The target is an anti-sigma factor antagonist from an unclassified Embleya. The site engaged by the binder, a 113-residue nanobody, takes in a strand near the target's N-terminus, the loop that follows it and an adjacent helix. Every structure and binding outcome described here is computed rather than measured.

Target sequence: MRTTRPRGLRLEGEIDLANVDVVRRVLAAAARDGGDVRVDVSKLAFIDVAGLRVFVDQAGALSRRGGHMVLVGASRQMLRVLALCGWDTVPGLSMVERIAPAPRRPRL

Starting nanobody: EVQLVESGGGVVQPGGSLRLSCVASRIIVSENAMAWYRQTPGNQRDWLATISPKDLTFYADSVKGRFTVSRDNAKNTVYLQMNSLRPEDTALYYCRDMTHDYWGQGTLVTVSS

The predicted pose of the binder on its target:
């Protein structure tokens, strides 16, 4: 039996206080049935604390309905901010750093 | 009254491309979150992509890498470029203003060999 693909979306661009409402609306549209959702943030050029808070709040809302949000492709800085805010341990949210098929170490 | 008019649908072979257009009146597409949805018979409308002010874009996994949402502010038009089309992309495609919850009438895309 093959595993059913989770619902997912990818974000591209910048998230800040000016557009957090749009992010909330789109996340709700993508997770309409209250199931698990995978959010690919690897193409996101910028996100501030207000933007990260939206993911945390939406993960909480999903968790209350039995769903779960996975952030994939989060940058090291994004993960650090989530940890500093105590948001890396909130219910209904997990993070997966997405790496190309083989990790590469750049030579200096 | 607000009007969203989709066009560009048609019949295309698998692997082909189409570009859908959504011309808006009485709203400004660059100031609103504009989205594309599609619907197959017996199913709910399925969200595909959104473009918001300041160029933030969102794509459902089912279409990422194949579809691109964009807009032309001078023409007050939103586009959906659809590449590498598959039979499962056959649907009625709708434009939506997510900010004010307005919908177009839809344009039919059929992907058939």
């Amino acid at each position: 039996m093959r595993t059913t693909r989770p619902r997912g979306l990818r974000l591209e661009g910048e998230i800040d206080l000016a557009n957090v409402d749009v992010v909330r609306r789109v996340l709700a549209a993508a997770a309409r049935d209250g199931g698990d959702v995978r959010v690919d943030v690897s193409k996101l050029a910028f996100i501030d604390v207000a933007g990260l808070r939206v993911f945390v709040d939406q993960a909480g809302a999903l968790s209350r309905r039995g769903g779960h949000m996975v952030l994939v492709g989060a940058s090291r800085q994004m993960l650090r901010v989530l940890a500093l805010c105590g948001w890396d341990t909130v219910p209904g949210l997990s993070m997966v750093e997405r790496i190309a098929p083989a990790p590469r170490r750049p030579r200096l | 009254e607000v009007q969203l008019v989709e066009s560009g649908g048609g019949v295309v072979q698998p692997g082909g491309s189409l570009r859908l257009s959504c011309v808006a009146s009485r709203i400004i597409v660059s100031e609103n979150a504009m989205a594309w949805y599609r619907q197959t018979p017996g199913n709910q409308r399925d969200w595909l992509a959104t473009i918001s002010p300041k160029d933030l874009t969102f794509y459902a996994d089912s279409v990422k890498g194949r579809f691109t949402v964009s807009r032309d502010n001078a023409k007050n038009t939103v586009y959906l470029q659809m590449n590498s089309l598959r039979p499962e992309d056959t649907a009625l495609y709708y434009c939506r203003d997510m900010t004010h919850d307005y919908w177009g009438q839809g344009t039919l895309v059929t992907v058939s060999s």

Numbering is sequential along each chain and follows no antibody scheme. In the starting model, binder Thr57 and Tyr59 of CDR2 and framework Asp61 form backbone hydrogen bonds with target Glu12, Arg10 and Gly8, respectively. Binder Phe58 lies against target Leu11, Val22, Val23 and Val26, while binder Asp61 and Lys64 form salt bridges with target Arg38 and Asp40. Each trial applies swaps to the parent sequence, meaning the best binder so far, and is compared with it.

In trial 1, predicted engagement of the target by the Ser52→Ala, Pro53→Leu variant intensifies greatly. Within CDR2, Ala52 rests on target Val22 as serine did. Pro53 had no consistent contact, whereas Leu53 meets target Ala18 and hydrogen bonds through its backbone to Asn19. Added nonpolar contact and release from proline's backbone constraint may both help, although the swaps are not separated. Both are carried forward.

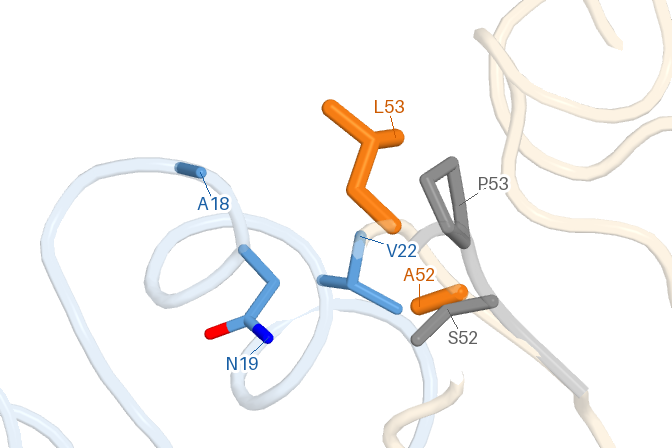
Ser52→Ala and Pro53→Leu beside target Ala18, Asn19 and Val22, with old side chains gray, new ones orange and target residues blue. Throughout, dashed lines are the polar contacts of just the one model drawn; only those that persist from model to model count as bonds in the text.

Carrying Asp55→Tyr and Thr57→Gly in trial 2, the binder forms a predicted interaction far weaker than that of the parent sequence. Tyr55 only grazes target Glu12 and Gly13, much as aspartate grazed Glu12. Gly57 keeps the backbone bond to Glu12, but binder Leu56 loses contact with target Gly13. Glycine may make this CDR2 strand too flexible. Neither swap is kept.

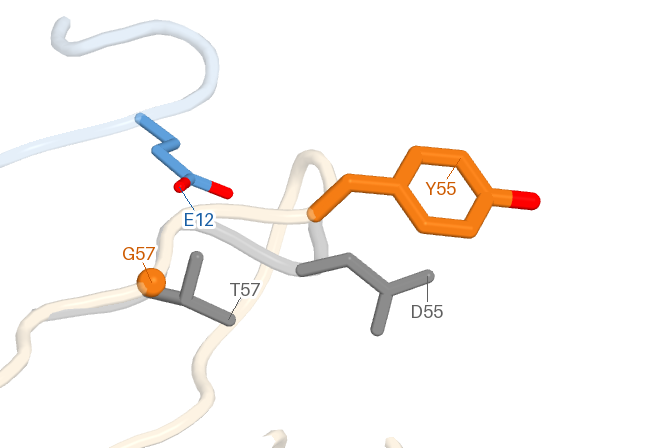
Asp55→Tyr and Thr57→Gly beside target Glu12.

In trial 3, Thr57→Lys with Phe58→Glu is predicted to destabilize the complex severely. The variant cannot be placed reliably, so its contacts are unknown. In the parent sequence, Thr57 pairs with the target strand and Phe58 covers a patch of leucine and valines, where burying a carboxylate would probably be costly. The parent sequence stands.

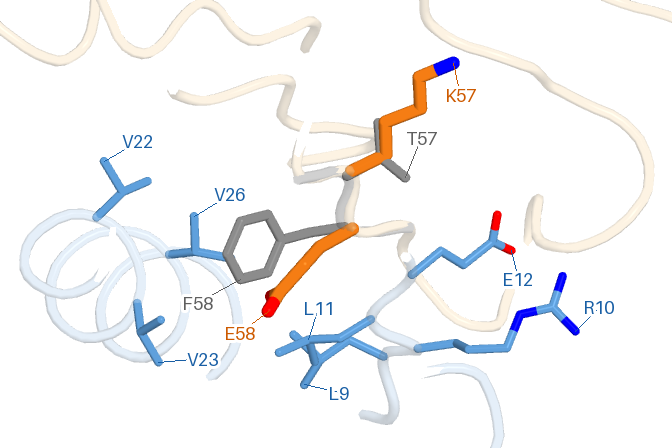
Thr57→Lys and Phe58→Glu overlaid on the parent pose, near target Leu11, Glu12, Val22, Val23 and Val26.

In trial 4, modelled engagement by the Tyr59→Ser, Met98→Asp variant intensifies. Ser59 keeps the backbone bond to target Arg10 while giving up tyrosine's contact with Glu12. In CDR3, Met98 lay against target Arg25 and Val26, with a backbone hydrogen bond to the former, whereas Asp98 has no persistent partner. Binder Trp47 and Thr50 also leave Val26, but framework Tyr37, Gln44 and Arg45 gain contacts with target Thr3, Thr4 and Met1, respectively. This exchange of helix contacts for N-terminal ones may explain the gain, which cannot be assigned to either swap alone. Both join the parent sequence.

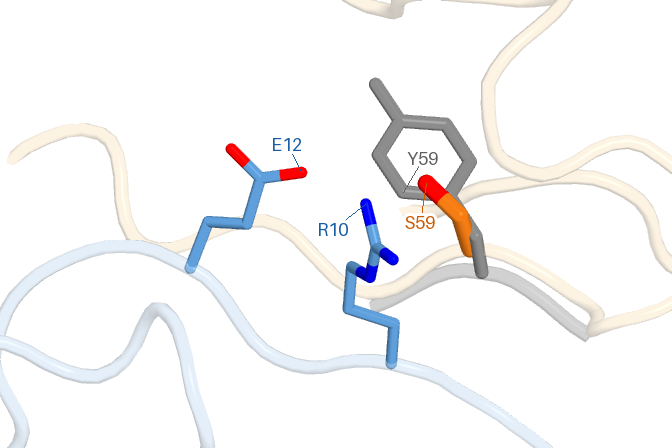
Tyr59→Ser beside target Arg10 and Glu12.

With Thr57→Pro and Phe58→Ile in trial 5, the binder is expected to hold the target far more weakly than the parent sequence does. No dependable binding geometry emerges. Proline lacks an amide hydrogen and could disturb the backbone pairing with target Glu12, while isoleucine may not span the surface under Phe58, which now includes target Leu9. The pair is discarded.

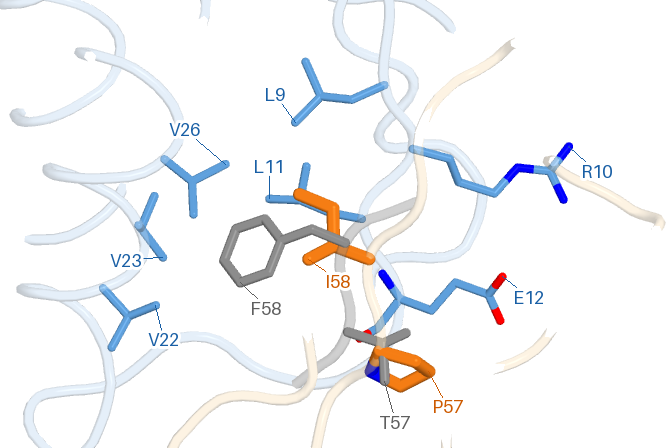
Thr57→Pro and Phe58→Ile overlaid on the parent pose, near target Leu9, Leu11, Glu12 and Val22.

In trial 6, Ala52→Lys with Thr57→Asp greatly destabilizes the computed complex, leaving its arrangement uncertain. Lysine puts a long, charged chain where a methyl group met target Val22. Aspartate favors strands less than threonine and would sit near the negative charge of target Glu12. Either could be responsible, and neither is retained.

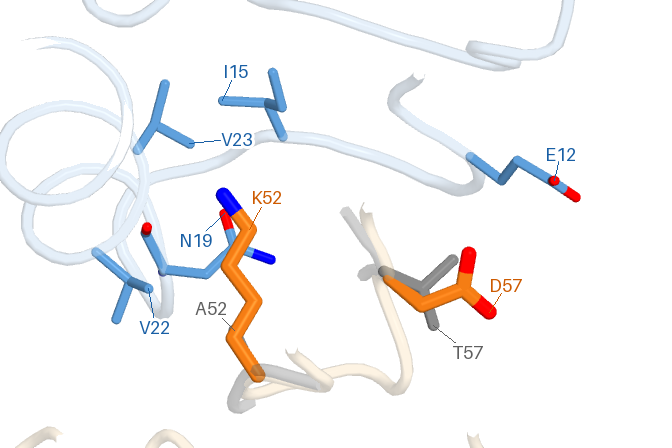
Ala52→Lys and Thr57→Asp overlaid on the parent pose, near target Glu12, Ile15, Asn19 and Val22.

In trial 7, predicted engagement by the Thr57→Ser, Phe58→Tyr variant wanes sharply. Although both swaps are conservative, the model finds no trustworthy placement. Tyrosine's hydroxyl may lack a partner among the target leucines and valines around Phe58, and serine loses the branching that may steady the backbone opposite target Glu12. The parent sequence is unchanged.

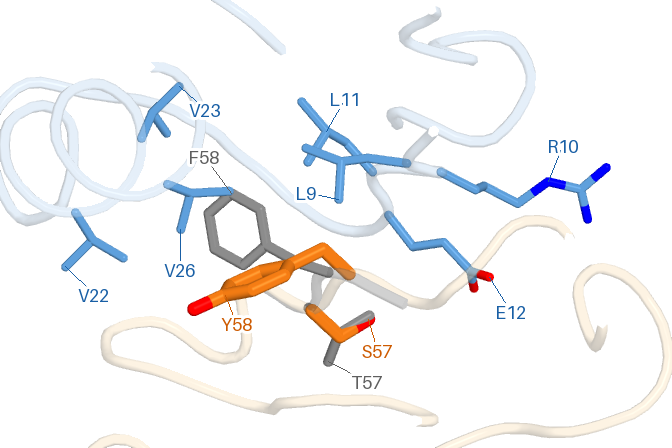
Thr57→Ser and Phe58→Tyr beside target Leu9, Leu11, Glu12, Val22, Val23 and Val26.

Carrying Asp55→His and Leu56→His in trial 8, the binder has a much weaker computed interaction than the parent sequence, and its position is unresolved. Asp55 only brushed target Glu12, but Leu56 nestled against Gly13, Ile15 and Asn19 of the target loop. A flat, polar imidazole may fit there less well than leucine. Both swaps are dropped.

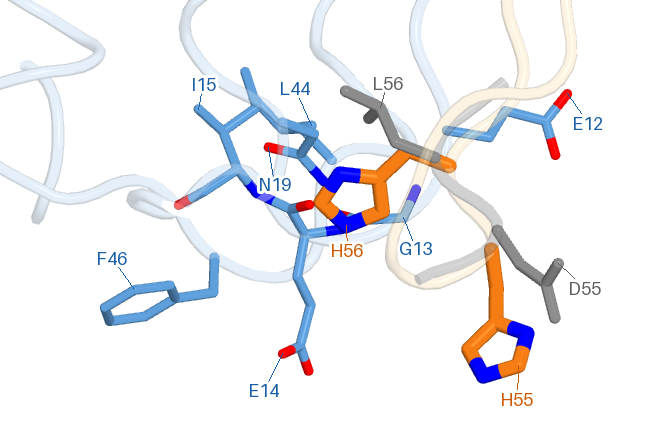
Asp55→His and Leu56→His overlaid on the parent pose, near target Glu12, Gly13, Ile15 and Asn19.

In trial 9, Ala33→Tyr with Leu56→Arg is predicted to destabilize the complex markedly. New contacts cannot be assigned with confidence. Ala33 of CDR1 touched target Val22, where a large ring might crowd the helix, and arginine would bring charge to leucine's place beside target Ile15. Neither swap advances.

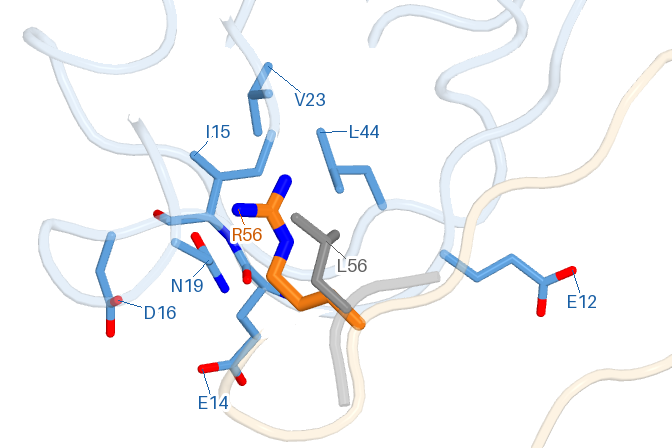
Leu56→Arg overlaid on the parent pose, near target Glu14, Ile15, Asp16 and Asn19.

In trial 10, computed engagement by the Leu56→Phe, Thr57→Trp variant falls steeply, with no reliable docking. Two aromatic residues replace the leucine against the target loop and the threonine paired with target Glu12. Their bulk may prevent close approach, suggesting that hydrophobicity alone is insufficient here. The parent sequence is retained.

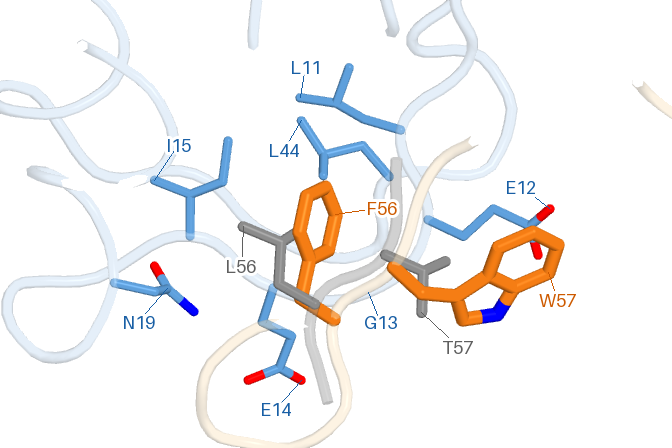
Leu56→Phe and Thr57→Trp overlaid on the parent pose, near target Glu12, Gly13, Ile15 and Asn19.

Bearing Phe58→Tyr and Ser59→Thr in trial 11, the binder forms a far weaker predicted interaction than the parent sequence, and its orientation is uncertain. Threonine could in principle keep serine's backbone bond to target Arg10. A hydroxyl facing the target's nonpolar patch is thus the likelier difficulty, though it is not tested alone. The pair is set aside.

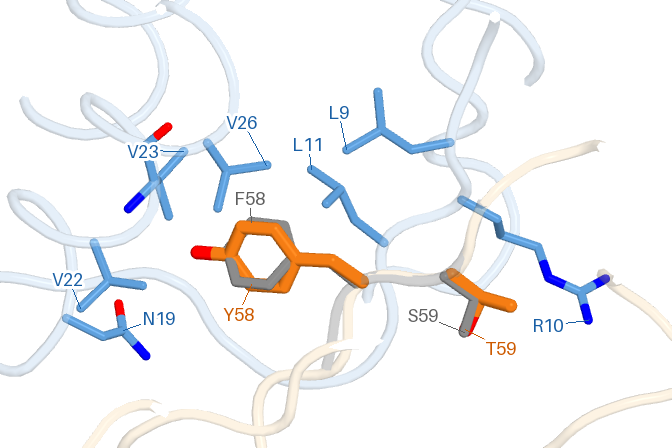
Phe58→Tyr and Ser59→Thr beside target Leu9, Arg10, Leu11, Val22, Val23 and Val26.

In trial 12, Leu56→Arg with Ser59→Tyr strongly destabilizes the modelled complex, which has no well-defined geometry. Tyr59 supported the backbone bond to target Arg10 in earlier designs, so suspicion falls more on replacing leucine against target Gly13, Ile15 and Asn19. The acidic residues of that loop apparently do not compensate. Neither swap is adopted.

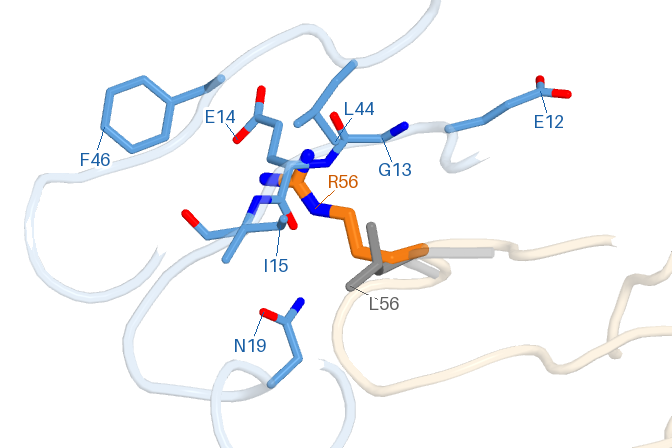
Leu56→Arg overlaid on the parent pose, near target Glu12, Gly13, Glu14, Ile15 and Asn19.

In trial 13, predicted engagement by the Ala52→His, Leu53→Pro variant wanes greatly. His52 still reaches target Val22, but restoring proline removes the Ala18 contact and the backbone bond to Asn19. Binder Lys54 also loses its salt bridge to target Asp16 and its contact with Ala18, and binder Ala33 leaves Val22. Histidine's bulk or proline's rigidity may unseat CDR2 from the target loop. The parent sequence stays.

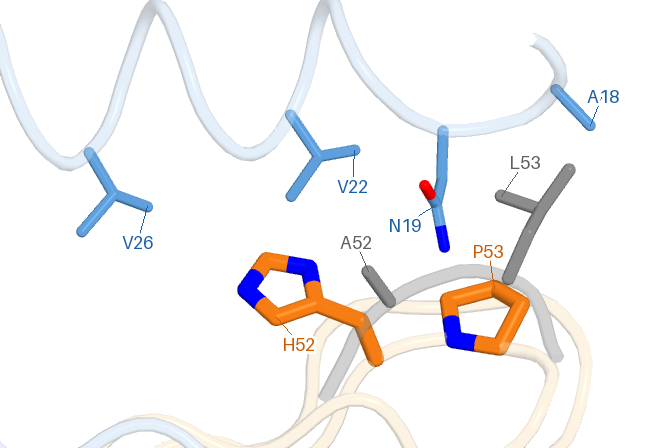
Ala52→His and Leu53→Pro beside target Ala18, Asn19, Val22 and Val26.

Carrying Leu53→Ile and Phe58→Tyr in trial 14, the binder is expected to interact much more weakly than the parent sequence. It has no credible placement. Isoleucine branches nearer the backbone and could alter the fit at target Ala18 and Asn19, while tyrosine again adds polarity at the hydrophobic patch. Both are discarded.

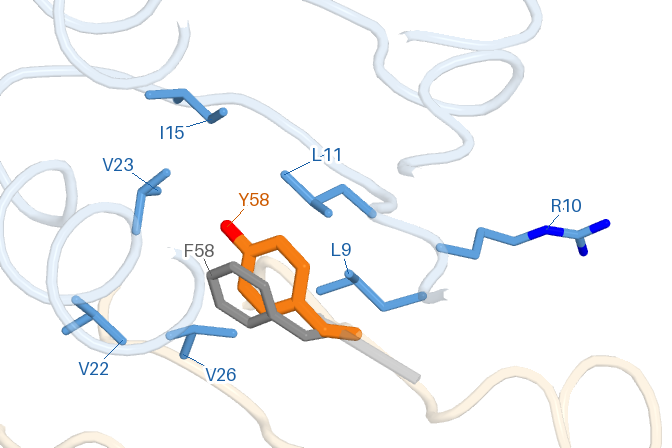
Phe58→Tyr overlaid on the parent pose, near target Leu9, Leu11, Ile15, Val22, Val23 and Val26.

In trial 15, Ala33→Gly with Ser59→Asn is predicted to destabilize the complex. Lacking alanine's methyl group, Gly33 only skims target Val22. Asn59 preserves the backbone bond to target Arg10, but binder Asp61 loses a hydrogen bond to the backbone of target Leu9. Binder Lys64 loses its salt bridge to target Asp40, while also escaping the like charge of Arg38. The losses seem to outweigh that relief, and the swaps are not kept.

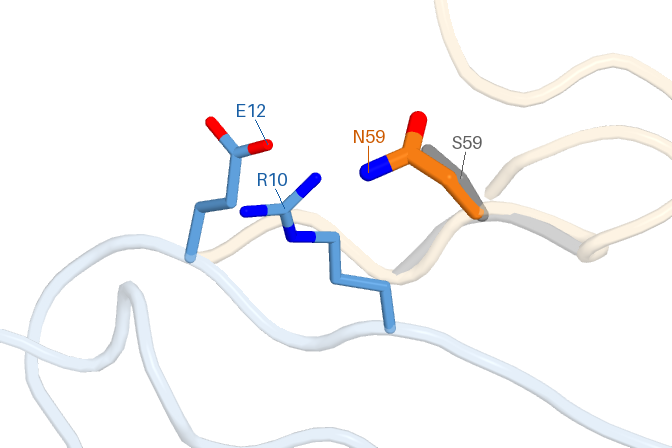
Ser59→Asn beside target Arg10 and Glu12.

In trial 16, modelled engagement by the Lys54→Asn, Phe58→Tyr variant drops sharply, and the binding mode is undetermined. Neutral asparagine cannot reproduce the salt bridge from Lys54 in CDR2 to target Asp16. That loss may compound a poor match between tyrosine and the target's leucines and valines. The parent sequence carries on.

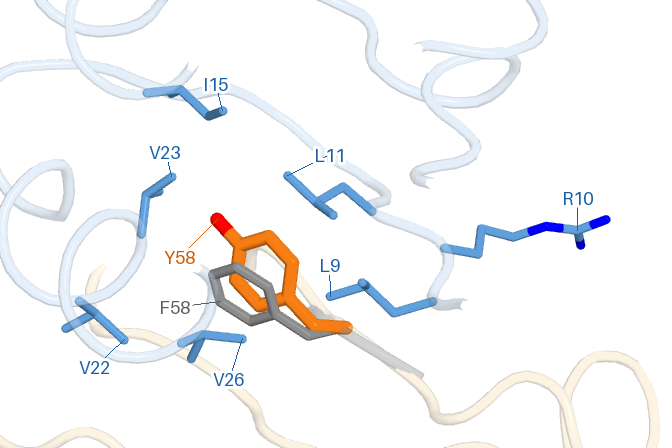
Phe58→Tyr overlaid on the parent pose, with target Leu9, Leu11, Val22, Val23 and Val26.

With Lys54→Glu and Thr99→Tyr in trial 17, the binder forms a computed interaction far weaker than that of the parent sequence. In CDR3, Thr99 scarcely reached target Arg25, whereas Tyr99 lies against Asp21, Val22 and Arg25 and hydrogen bonds to Asp21. Glu54, however, replaces a salt bridge with a negative charge near target Glu14 and Asp16. Binder Leu56, Asp61 and Lys64 also lose their links to target Gly13, Leu9 and Asp40, respectively. Repulsion plausibly outweighs the new contacts, though the effect of Tyr99 alone is unknown. Neither swap is retained.

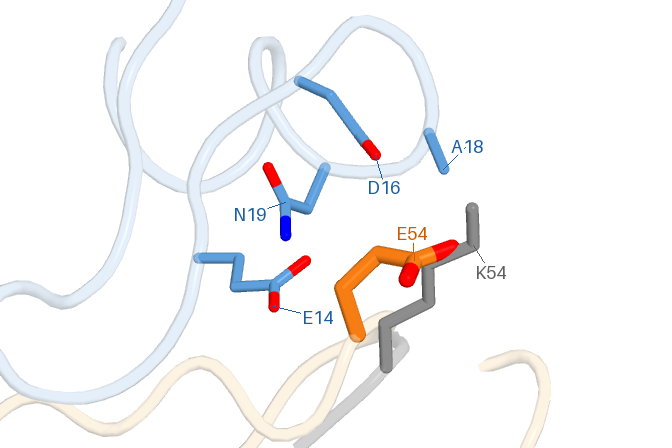
Lys54→Glu beside target Glu14, Asp16, Ala18 and Asn19.

In trial 18, Leu56→Pro with Ser59→Leu severely destabilizes the predicted complex, and no arrangement is well supported. Proline would shorten the reach toward target Ile15 and might distort the backbone just before the paired strand. Leucine offers no obvious benefit at position 59, where serine bonded to target Arg10 through its backbone. The pair is dropped.

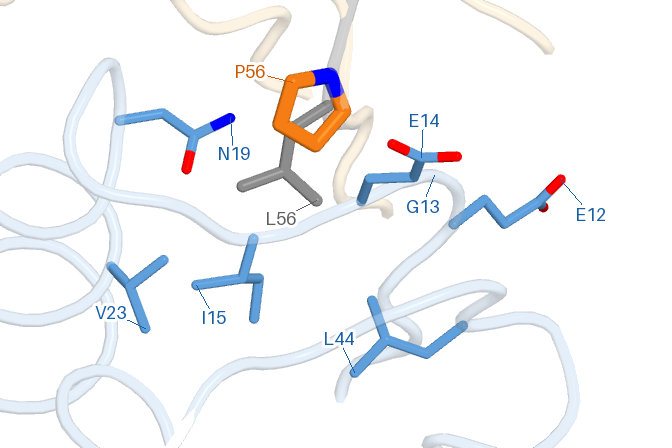
Leu56→Pro overlaid on the parent pose, near target Gly13, Ile15 and Asn19.

In trial 19, predicted engagement by the Thr57→Glu, Ser59→Tyr variant wanes greatly. Neither new residue holds a consistent contact, so the backbone bonds to target Glu12 and Arg10 are gone. Binder Phe58 leaves target Leu9, and binder Lys64 is no longer near the like charge of Arg10. Since Tyr59 permitted strand pairing earlier, repulsion between Glu57 and target Glu12 is a plausible contributor. The swaps are not carried forward.

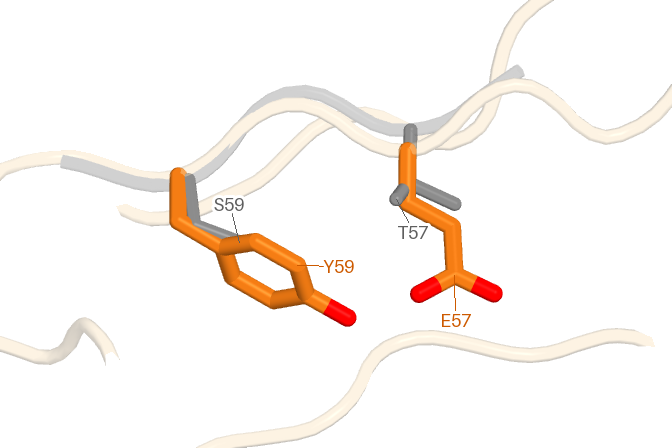
Thr57→Glu and Ser59→Tyr, with the parent binder overlaid on the new pose and no target residue near enough to draw.

The best design overall comes from trial 4. It carries Ser52→Ala, Pro53→Leu, Tyr59→Ser and Met98→Asp, has a confidently modelled interface, and is predicted to bind far better than the starting nanobody.

Final nanobody: EVQLVESGGGVVQPGGSLRLSCVASRIIVSENAMAWYRQTPGNQRDWLATIALKDLTFSADSVKGRFTVSRDNAKNTVYLQMNSLRPEDTALYYCRDDTHDYWGQGTLVTVSS

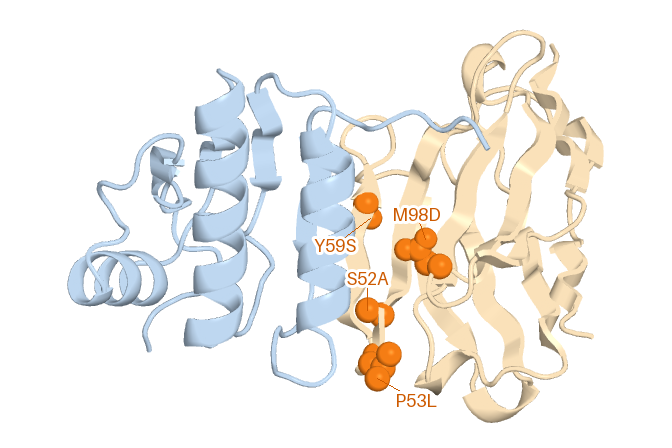
The whole final complex, with the target pale blue, the binder pale orange and side chains that differ from the start as orange spheres.

The predictions favor a binder that pairs its backbone with the target strand through positions 57, 59 and 61 and places nonpolar side chains alongside. Because all swaps come in pairs, individual preferences remain inferences. Phenylalanine is favored at binder position 58, against target Leu9, Leu11, Val22, Val23 and Val26, and leucine at 56, against the target loop. Strand-forming threonine suits 57, and serine suffices at 59. Alanines at 33 and 52 fit against target Val22, while leucine at 53 reaches Ala18.

Around this core, the models favor complementary charges, with binder Lys54, Asp61 and Lys64 facing target Asp16, Arg38 and Asp40. The framework holds the target's N-terminal segment, and binder position 98 need not touch the target. The predictions argue against acidic residues at 54 or 57, bulky ones at 33 or 52, proline at 53, 56 or 57, and glycine at 33 or 57. They also disfavor aromatic or charged replacements for Leu56 and every tested replacement for Phe58, including the single added hydroxyl of tyrosine.